The target, a metal-binding protein from Pseudomonadota: MKRRSFLLGIAATPILQTGPSHAAAPIHVYKNPDCGCCSAWVDHLKAAGFTVQVTESPDTSSLRKRFGMPERLAGCHTATLEGYVLEGHVPAADIKRLLAMKPQALGLAVPGMPVGSPGMEYGDRRDPYKVLLVDRTGRERVFASYPG

The starting design, a 93-residue minibinder: SELEEFLEELPPEDREEVREIMRAMRELVRRGEVSEEEVEELVRKFRAFFRARRRKYGPEQEFYFWDNLLRHAKRDEALLELLLRVYRKFFRQ

Predicted complex (target, then binder):
């Protein structure tokens, strides 16, 4: 006549699906207010899906030193994300790979301001550059290469 | 022009010296081939400009100057190419 056993299986499944989306921690970017390429890098990060918090400072080199990033690897801005330091124009794809790997390291650096790196787009020109994985002793290894 | 827009973003007292350098660059572009010696002379002109204005242009302000100049030259292919040669030498010693 009536079968009630079918109702219990349906009700349980949809409720267990509601795992919350985890808000990714923001990238904290420290930049000079006059840095146009730094702002373009922030836009690149946002377009890649990162939440970004910007703190403008006239003195980013003191912050770089406090974070332990060697001055020889300096770019025009410094940032932090989930315990890592991100120095200079690091591509968002390499940040995503860093977070997937979770290596024991200080972070990533792109020294200087290479033409064609994210935020440094002047037409279609691309200079070769590398993304460096930096350990806590300040020693670097190649993490990615962009041939230009 | 887009270079005049760039110049208008500079302090008025700095515009004429930068205009003179840009005029020299445009003459070199118009000629075609630009030698390494001519690129090095342009590097020296920009270094002299910044050195005379060190209180206004520290190392980071030199970069912001170059970033802004390169952005204003993006639609002038031959000028942009010369500016990039100068930029690379300016920062890579």
């Amino acid at each position: 006549m009536k079968r009630r056993s079918f109702l219990l299986g349906i009700a349980a499944t949809p409720i267990l699906q509601t795992g919350p989306s985890h808000a990714a921690a923001p990238i904290h970017v420290y930049k000079n207010p006059d840095c146009g390429c730094c702002s373009a890098w922030v836009d690149h990060l946002k377009a890649a899906g990162f939440t970004v918090q910007v703190t403008e400072s006239p003195d980013t080199s003191s912050l770089r030193k406090r974070f332990g990033m060697p001055e020889r690897l300096a770019g025009c801005h410094t940032a932090t994300l989930e315990g890592y330091v991100l120095e200079g124009h690091v591509p968002a794809a390499d940040i995503k790979r860093l977070l997937a790997m979770k290596p024991q390291a200080l972070g990533l650096a792109v020294p200087g301001m290479p033409v064609g790196s994210p935020g440094m787009e002047y037409g279609d020109r691309r200079d070769p550059y590398k993304v460096l994985l930096v350990d806590r002793t300040g020693r670097e290894r190649v993490f990615a290469s962009y041939p230009g | 022009s887009e270079l005049e827009e760039f110049l208008e973003e500079l302090p008025p007292e700095d515009r004429e010296e930068v205009r003179e350098i840009m005029r020299a660059m445009r003459e070199l572009v118009r000629r075609g081939e630009v030698s390494e010696e001519e690129v090095e002379e342009l590097v020296r002109k920009f270094r002299a400009f910044f050195r005379a204005r060190r209180r206004k242009y520290g190392p980071e302000q030199e970069f912001y100057f170059w970033d802004n100049l390169l952005r204003h030259a993006k639609r002038d292919e031959a000028l942009l190419e010369l500016l990039l040669r100068v930029y690379r030498k300016f920062f890579r010693q």

The site lay mostly on target loops. From the binder's fourth helix, Phe63, Tyr64 and Asp67 met a patch formed by target Asn32, Asp34, Cys35, Cys37 and Met113, while Leu70 and Lys74 rested against target Tyr122. The binder's fifth helix ran past target Met113, Val115, Tyr122, Arg125 and Asp127. All structures and binding effects described here were computed rather than measured, so however plausible, they remain predictions.

With L70A, predicted binding weakened relative to the starting design. Binder Leu70, on the fourth helix, had leaned against target Tyr122, and the alanine variant could not be placed reliably on the target. Leucine offers an aromatic ring a broad nonpolar surface, which a methyl group probably could not replace. The starting design remained the current lead.

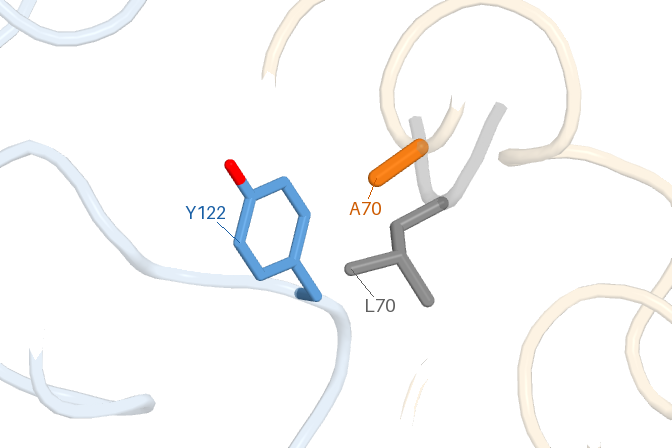
L70A beside target Tyr122, with the old side chain in gray, the new one in orange and the target in blue. Dashes in these pictures mark polar contacts in a single prediction; the text follows the consensus of the predictions, so the two can differ.

Binding was evaluated for E81Q, which was predicted to hurt it. On the fifth helix, binder Glu81 had formed a salt bridge with target Arg125, whereas glutamine only grazed that residue. Glutamine has nearly the shape of glutamate but no charge, and apparently made no useful interaction in place of the bridge. The replacement was dropped.

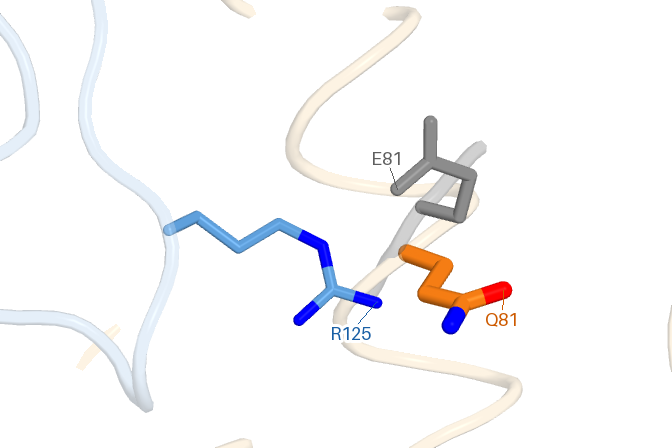
E81Q shown with target Arg125.

Under E77D, the modelled interaction was essentially undisturbed. Aspartate is a methylene shorter than glutamate, yet this fifth-helix position kept its salt bridge to target Arg125, perhaps because the long arginine side chain could adjust. The current lead retained Glu77.

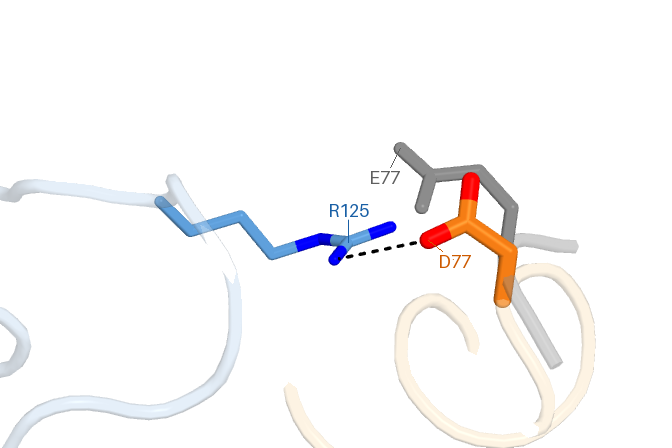
E77D shown with target Arg125.

With Y87S, predicted binding came out far weaker than for the current lead. Binder Tyr87, on the fifth helix, had hydrogen-bonded to the backbone of target Met113 and pressed against target Val115. The serine variant had no dependable bound arrangement and was discarded. Serine also carries a hydroxyl, but presumably lacked both the reach to deliver it and the ring to cover the valine.

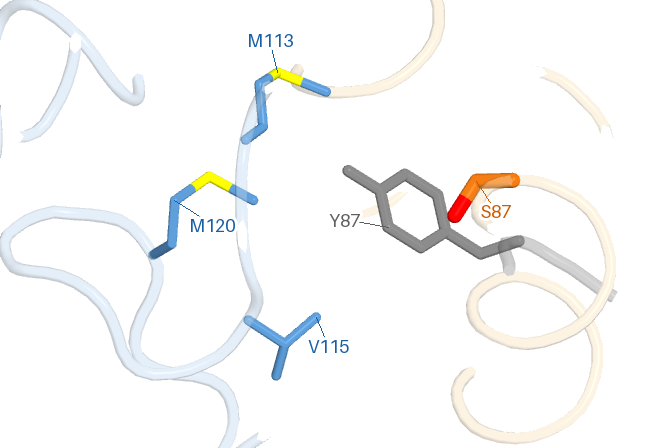
Y87S among target Met113, Val115 and Met120.

The verdict on L80S was reduced predicted binding. Binder Leu80, also on the fifth helix, had nestled against target Tyr122 and Arg125, and with serine the binder's placement became uncertain. A small polar group was probably a poor partner for the tyrosine ring and the arginine's hydrocarbon stem. Leu80 stayed.

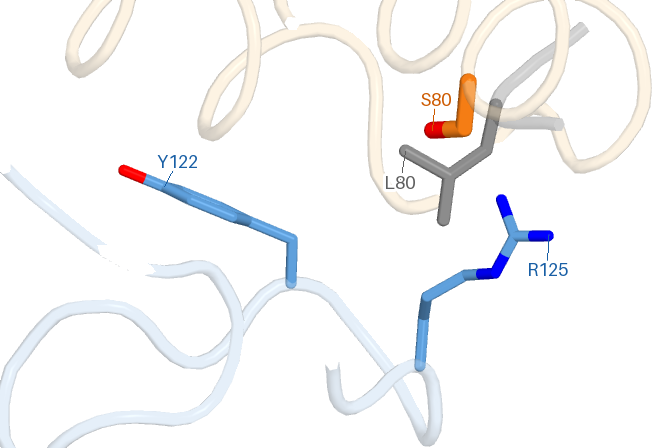
L80S beside target Tyr122 and Arg125.

With E81N, predicted binding held steady. The salt bridge to target Arg125 became a hydrogen bond. Elsewhere, binder Glu60 gained a hydrogen bond to the backbone of target Ser61 and a salt bridge to target Arg64, and binder Phe63 reached target Gly112. Read alongside E81Q, this suggested that the charge could be spared when other interactions made up for it. The current lead still kept Glu81.

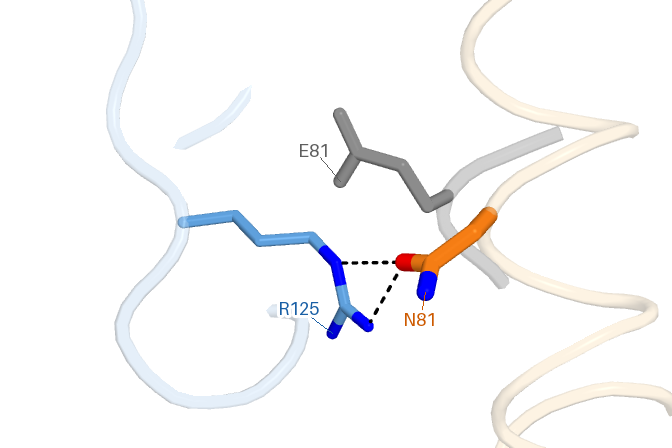
E81N shown with target Arg125.

Binding was evaluated for L84D, which hurt it in the prediction. Binder Leu84, on the fifth helix, had rested on target Arg125. Aspartate kept that contact, added a salt bridge to the arginine and touched target Val115, but it also sat near the negative charge of target Asp127. Repulsion, together with the cost of stripping water from a carboxylate, may have outweighed the new bridge. The variant was set aside.

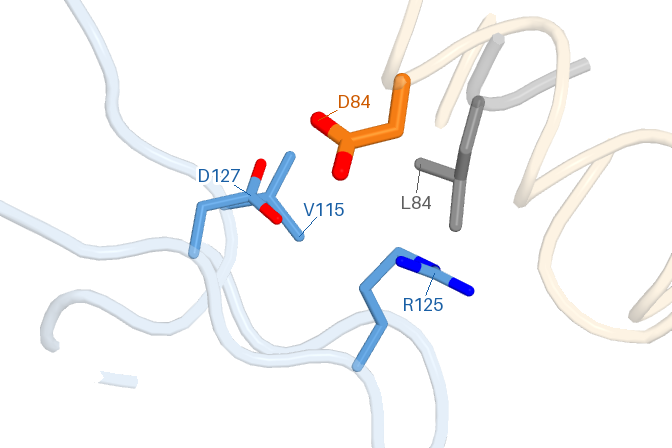
L84D among target Val115, Arg125 and Asp127.

E77P left the computed interaction about as strong as before. Proline gave up the salt bridge to target Arg125 and made no lasting contact with the target. Since both aspartate and proline were tolerated, the bridge from binder position 77 probably contributed little. The replacement was not carried forward.

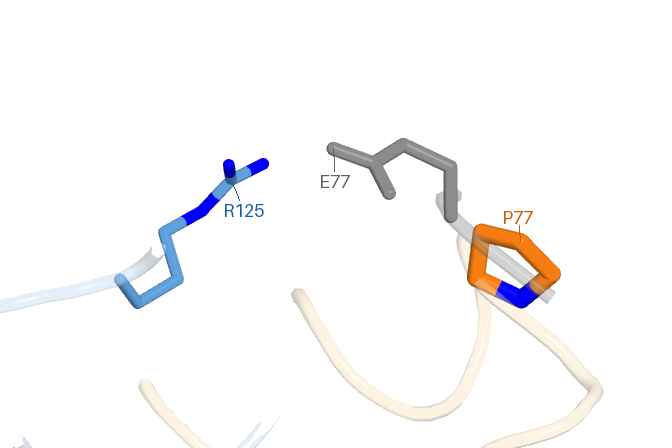
E77P shown with target Arg125.

With P59R, predicted binding came out stronger than for the current lead. Neither proline nor arginine at this fourth-helix position touched the target consistently, so the effect appeared indirect. Binder Glu60 gained a hydrogen bond to the backbone of target Ser61 and a salt bridge to target Arg64, binder Phe63 met target Gly75, and binder Asp67 lost its hydrogen bond to target Tyr122. Removing proline's backbone constraint may have let the helix settle differently. However, the same Glu60 contacts had appeared with E81N without a net gain, so they were not a sure explanation. This variant became the current lead.

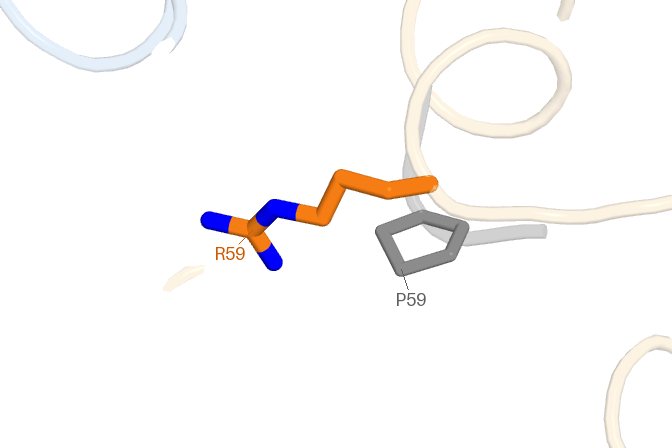
P59R, with the old binder laid onto the new pose and no target residue near enough to draw.

The verdict on L80Y was sharply reduced predicted binding. In the current lead, binder Leu80 lay against target Tyr122, and with tyrosine no trustworthy pose emerged. Serine had probably been too small and polar here, whereas tyrosine may have been too bulky, which pointed to a space suited to a medium-sized nonpolar group. Leucine was retained.

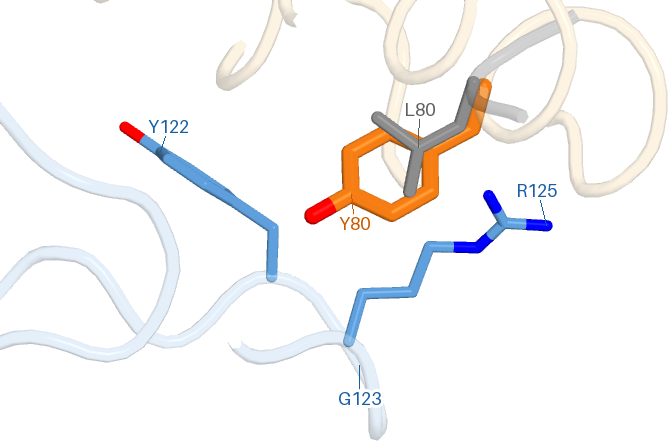
L80Y near target Tyr122, Gly123 and Arg125.

With F63M, predicted binding improved greatly. At this fourth-helix position, phenylalanine and methionine both contacted target Gly75, Cys76, Gly112 and Met113, so a change of partners could not explain the gain. Glycines leave their backbone exposed to close approach, and a slim, flexible thioether may have followed that surface better than a rigid ring. F63M joined P59R in the current lead.

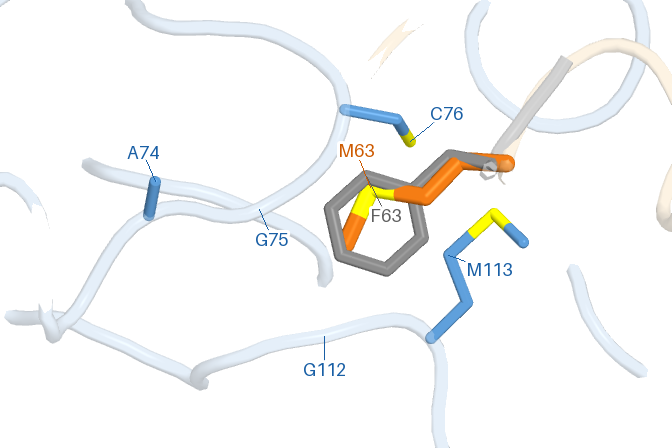
F63M among target Ala74, Gly75, Cys76, Gly112 and Met113.

Binding was evaluated for Y64F, and the prediction was that it suffered. Without its hydroxyl, this fourth-helix ring still lay against target Asn32 and Cys35, but other contacts shifted. Binder Asp67 regained its hydrogen bond to target Tyr122 while losing its bond to the backbone of target Gly36 and its contact with target Met113. Binder Arg71 also left target Gly36, and binder Leu84 reached target Val115. The loosening around Gly36 may have been the costly part. The replacement was not kept.

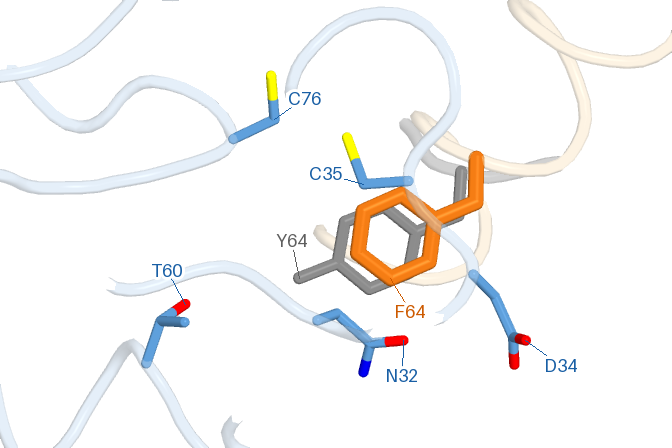
Y64F with target Asn32, Asp34, Cys35, Thr60 and Cys76.

Due to D67L, the modelled interaction was severely undermined. Binder Asp67, on the fourth helix, had hydrogen-bonded to the backbone of target Gly36 and Cys37 while touching target Cys37 and Met113. Leucine spread across target Cys37, Cys76, Met113 and Met120, but its side chain could form no hydrogen bonds. Binder Tyr64 and Phe91 gained contacts with target Asp34 and Met113, respectively, while binder Met63 and Arg71 lost theirs with target Gly112 and Gly36. A carboxylate is a good partner for backbone amides, and extra nonpolar contact apparently could not repay its loss. Asp67 stayed.

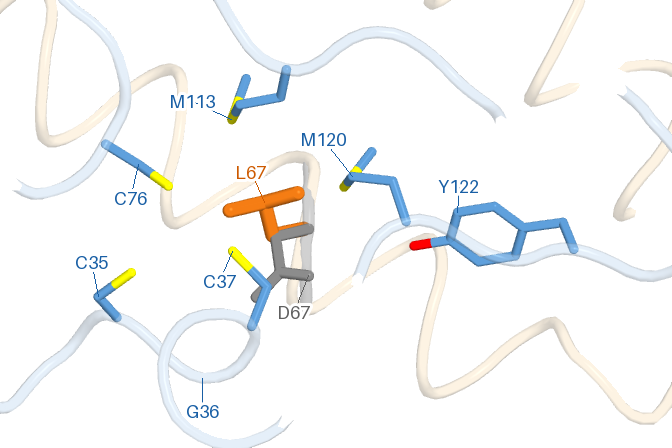
D67L among target Cys35, Gly36, Cys37, Cys76, Met113, Met120 and Tyr122.

With M63E, computed binding came out much weaker than for the current lead. Glutamate still touched target Met113 but lost methionine's contacts with target Gly75, Cys76 and Gly112. Both side chains are flexible, so flexibility alone was evidently insufficient, and this uncharged patch probably offered a carboxylate little in exchange for its water. Met63 was retained.

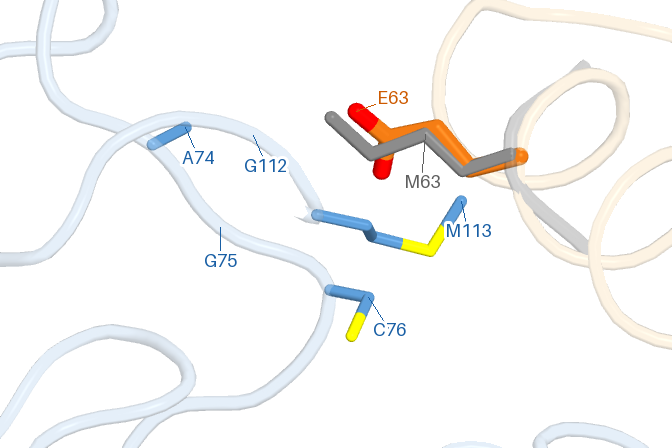
M63E among target Ala74, Gly75, Cys76, Gly112 and Met113.

The verdict on Y64L was improved predicted binding. Leucine met target Asn32 and Cys35, as tyrosine had. Binder Glu60 lost its salt bridge to target Arg64 and settled against target Thr60, hydrogen-bonding to its backbone despite the nearby like charge of target Asp59. Because phenylalanine had fared worse, removing the hydroxyl could not alone account for the gain. The smaller, branched side chain may instead have let the helix seat more comfortably. Y64L was carried forward.

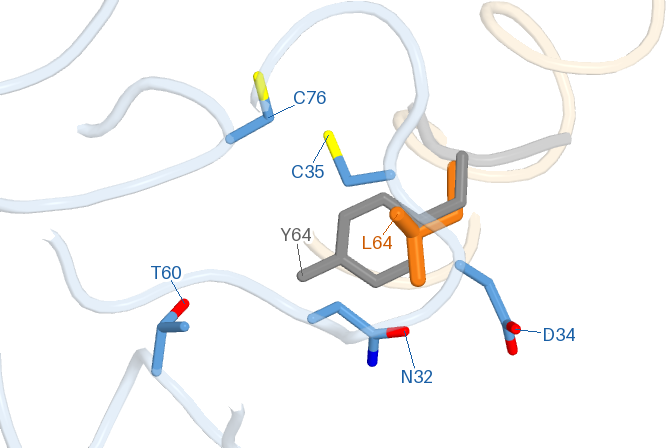
Y64L with target Asn32, Asp34, Cys35, Thr60 and Cys76.

The best design overall was P59R/F63M/Y64L, which had a confidently modelled interface and was predicted to bind far better than the starting design.

Its sequence: SELEEFLEELPPEDREEVREIMRAMRELVRRGEVSEEEVEELVRKFRAFFRARRRKYGREQEMLFWDNLLRHAKRDEALLELLLRVYRKFFRQ

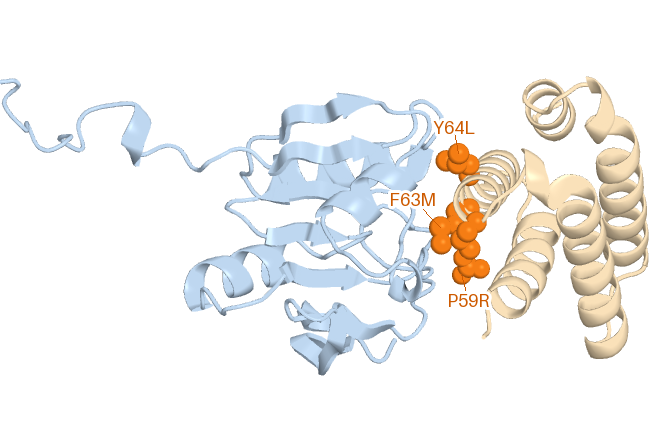
The whole final complex, with the target in pale blue, the binder in pale orange and the side chains of P59R/F63M/Y64L as orange spheres.

For this target, the predictions favored well-fitted nonpolar side chains around hydrogen bonds to the target's backbone. Binder Asp67 supplied those bonds at target Gly36 and Cys37, and binder Tyr87 did so at target Met113. Binder position 63 did best with flexible, uncharged methionine against target Gly75, Cys76, Gly112 and Met113. Leucine was preferred at binder position 64, against target Asn32 and Cys35, and at binder positions 70 and 80, against target Tyr122. Arginine was favored over proline at binder position 59, probably indirectly. The salt bridges to target Arg125 were more negotiable: binder position 77 could do without its bridge, and position 81 tolerated asparagine, though not glutamine. In the binder, the predictions argued against shrinking position 70 or 87, placing serine or tyrosine at 80, using phenylalanine at 64, making 67 nonpolar, or putting an acid at 63 or 84.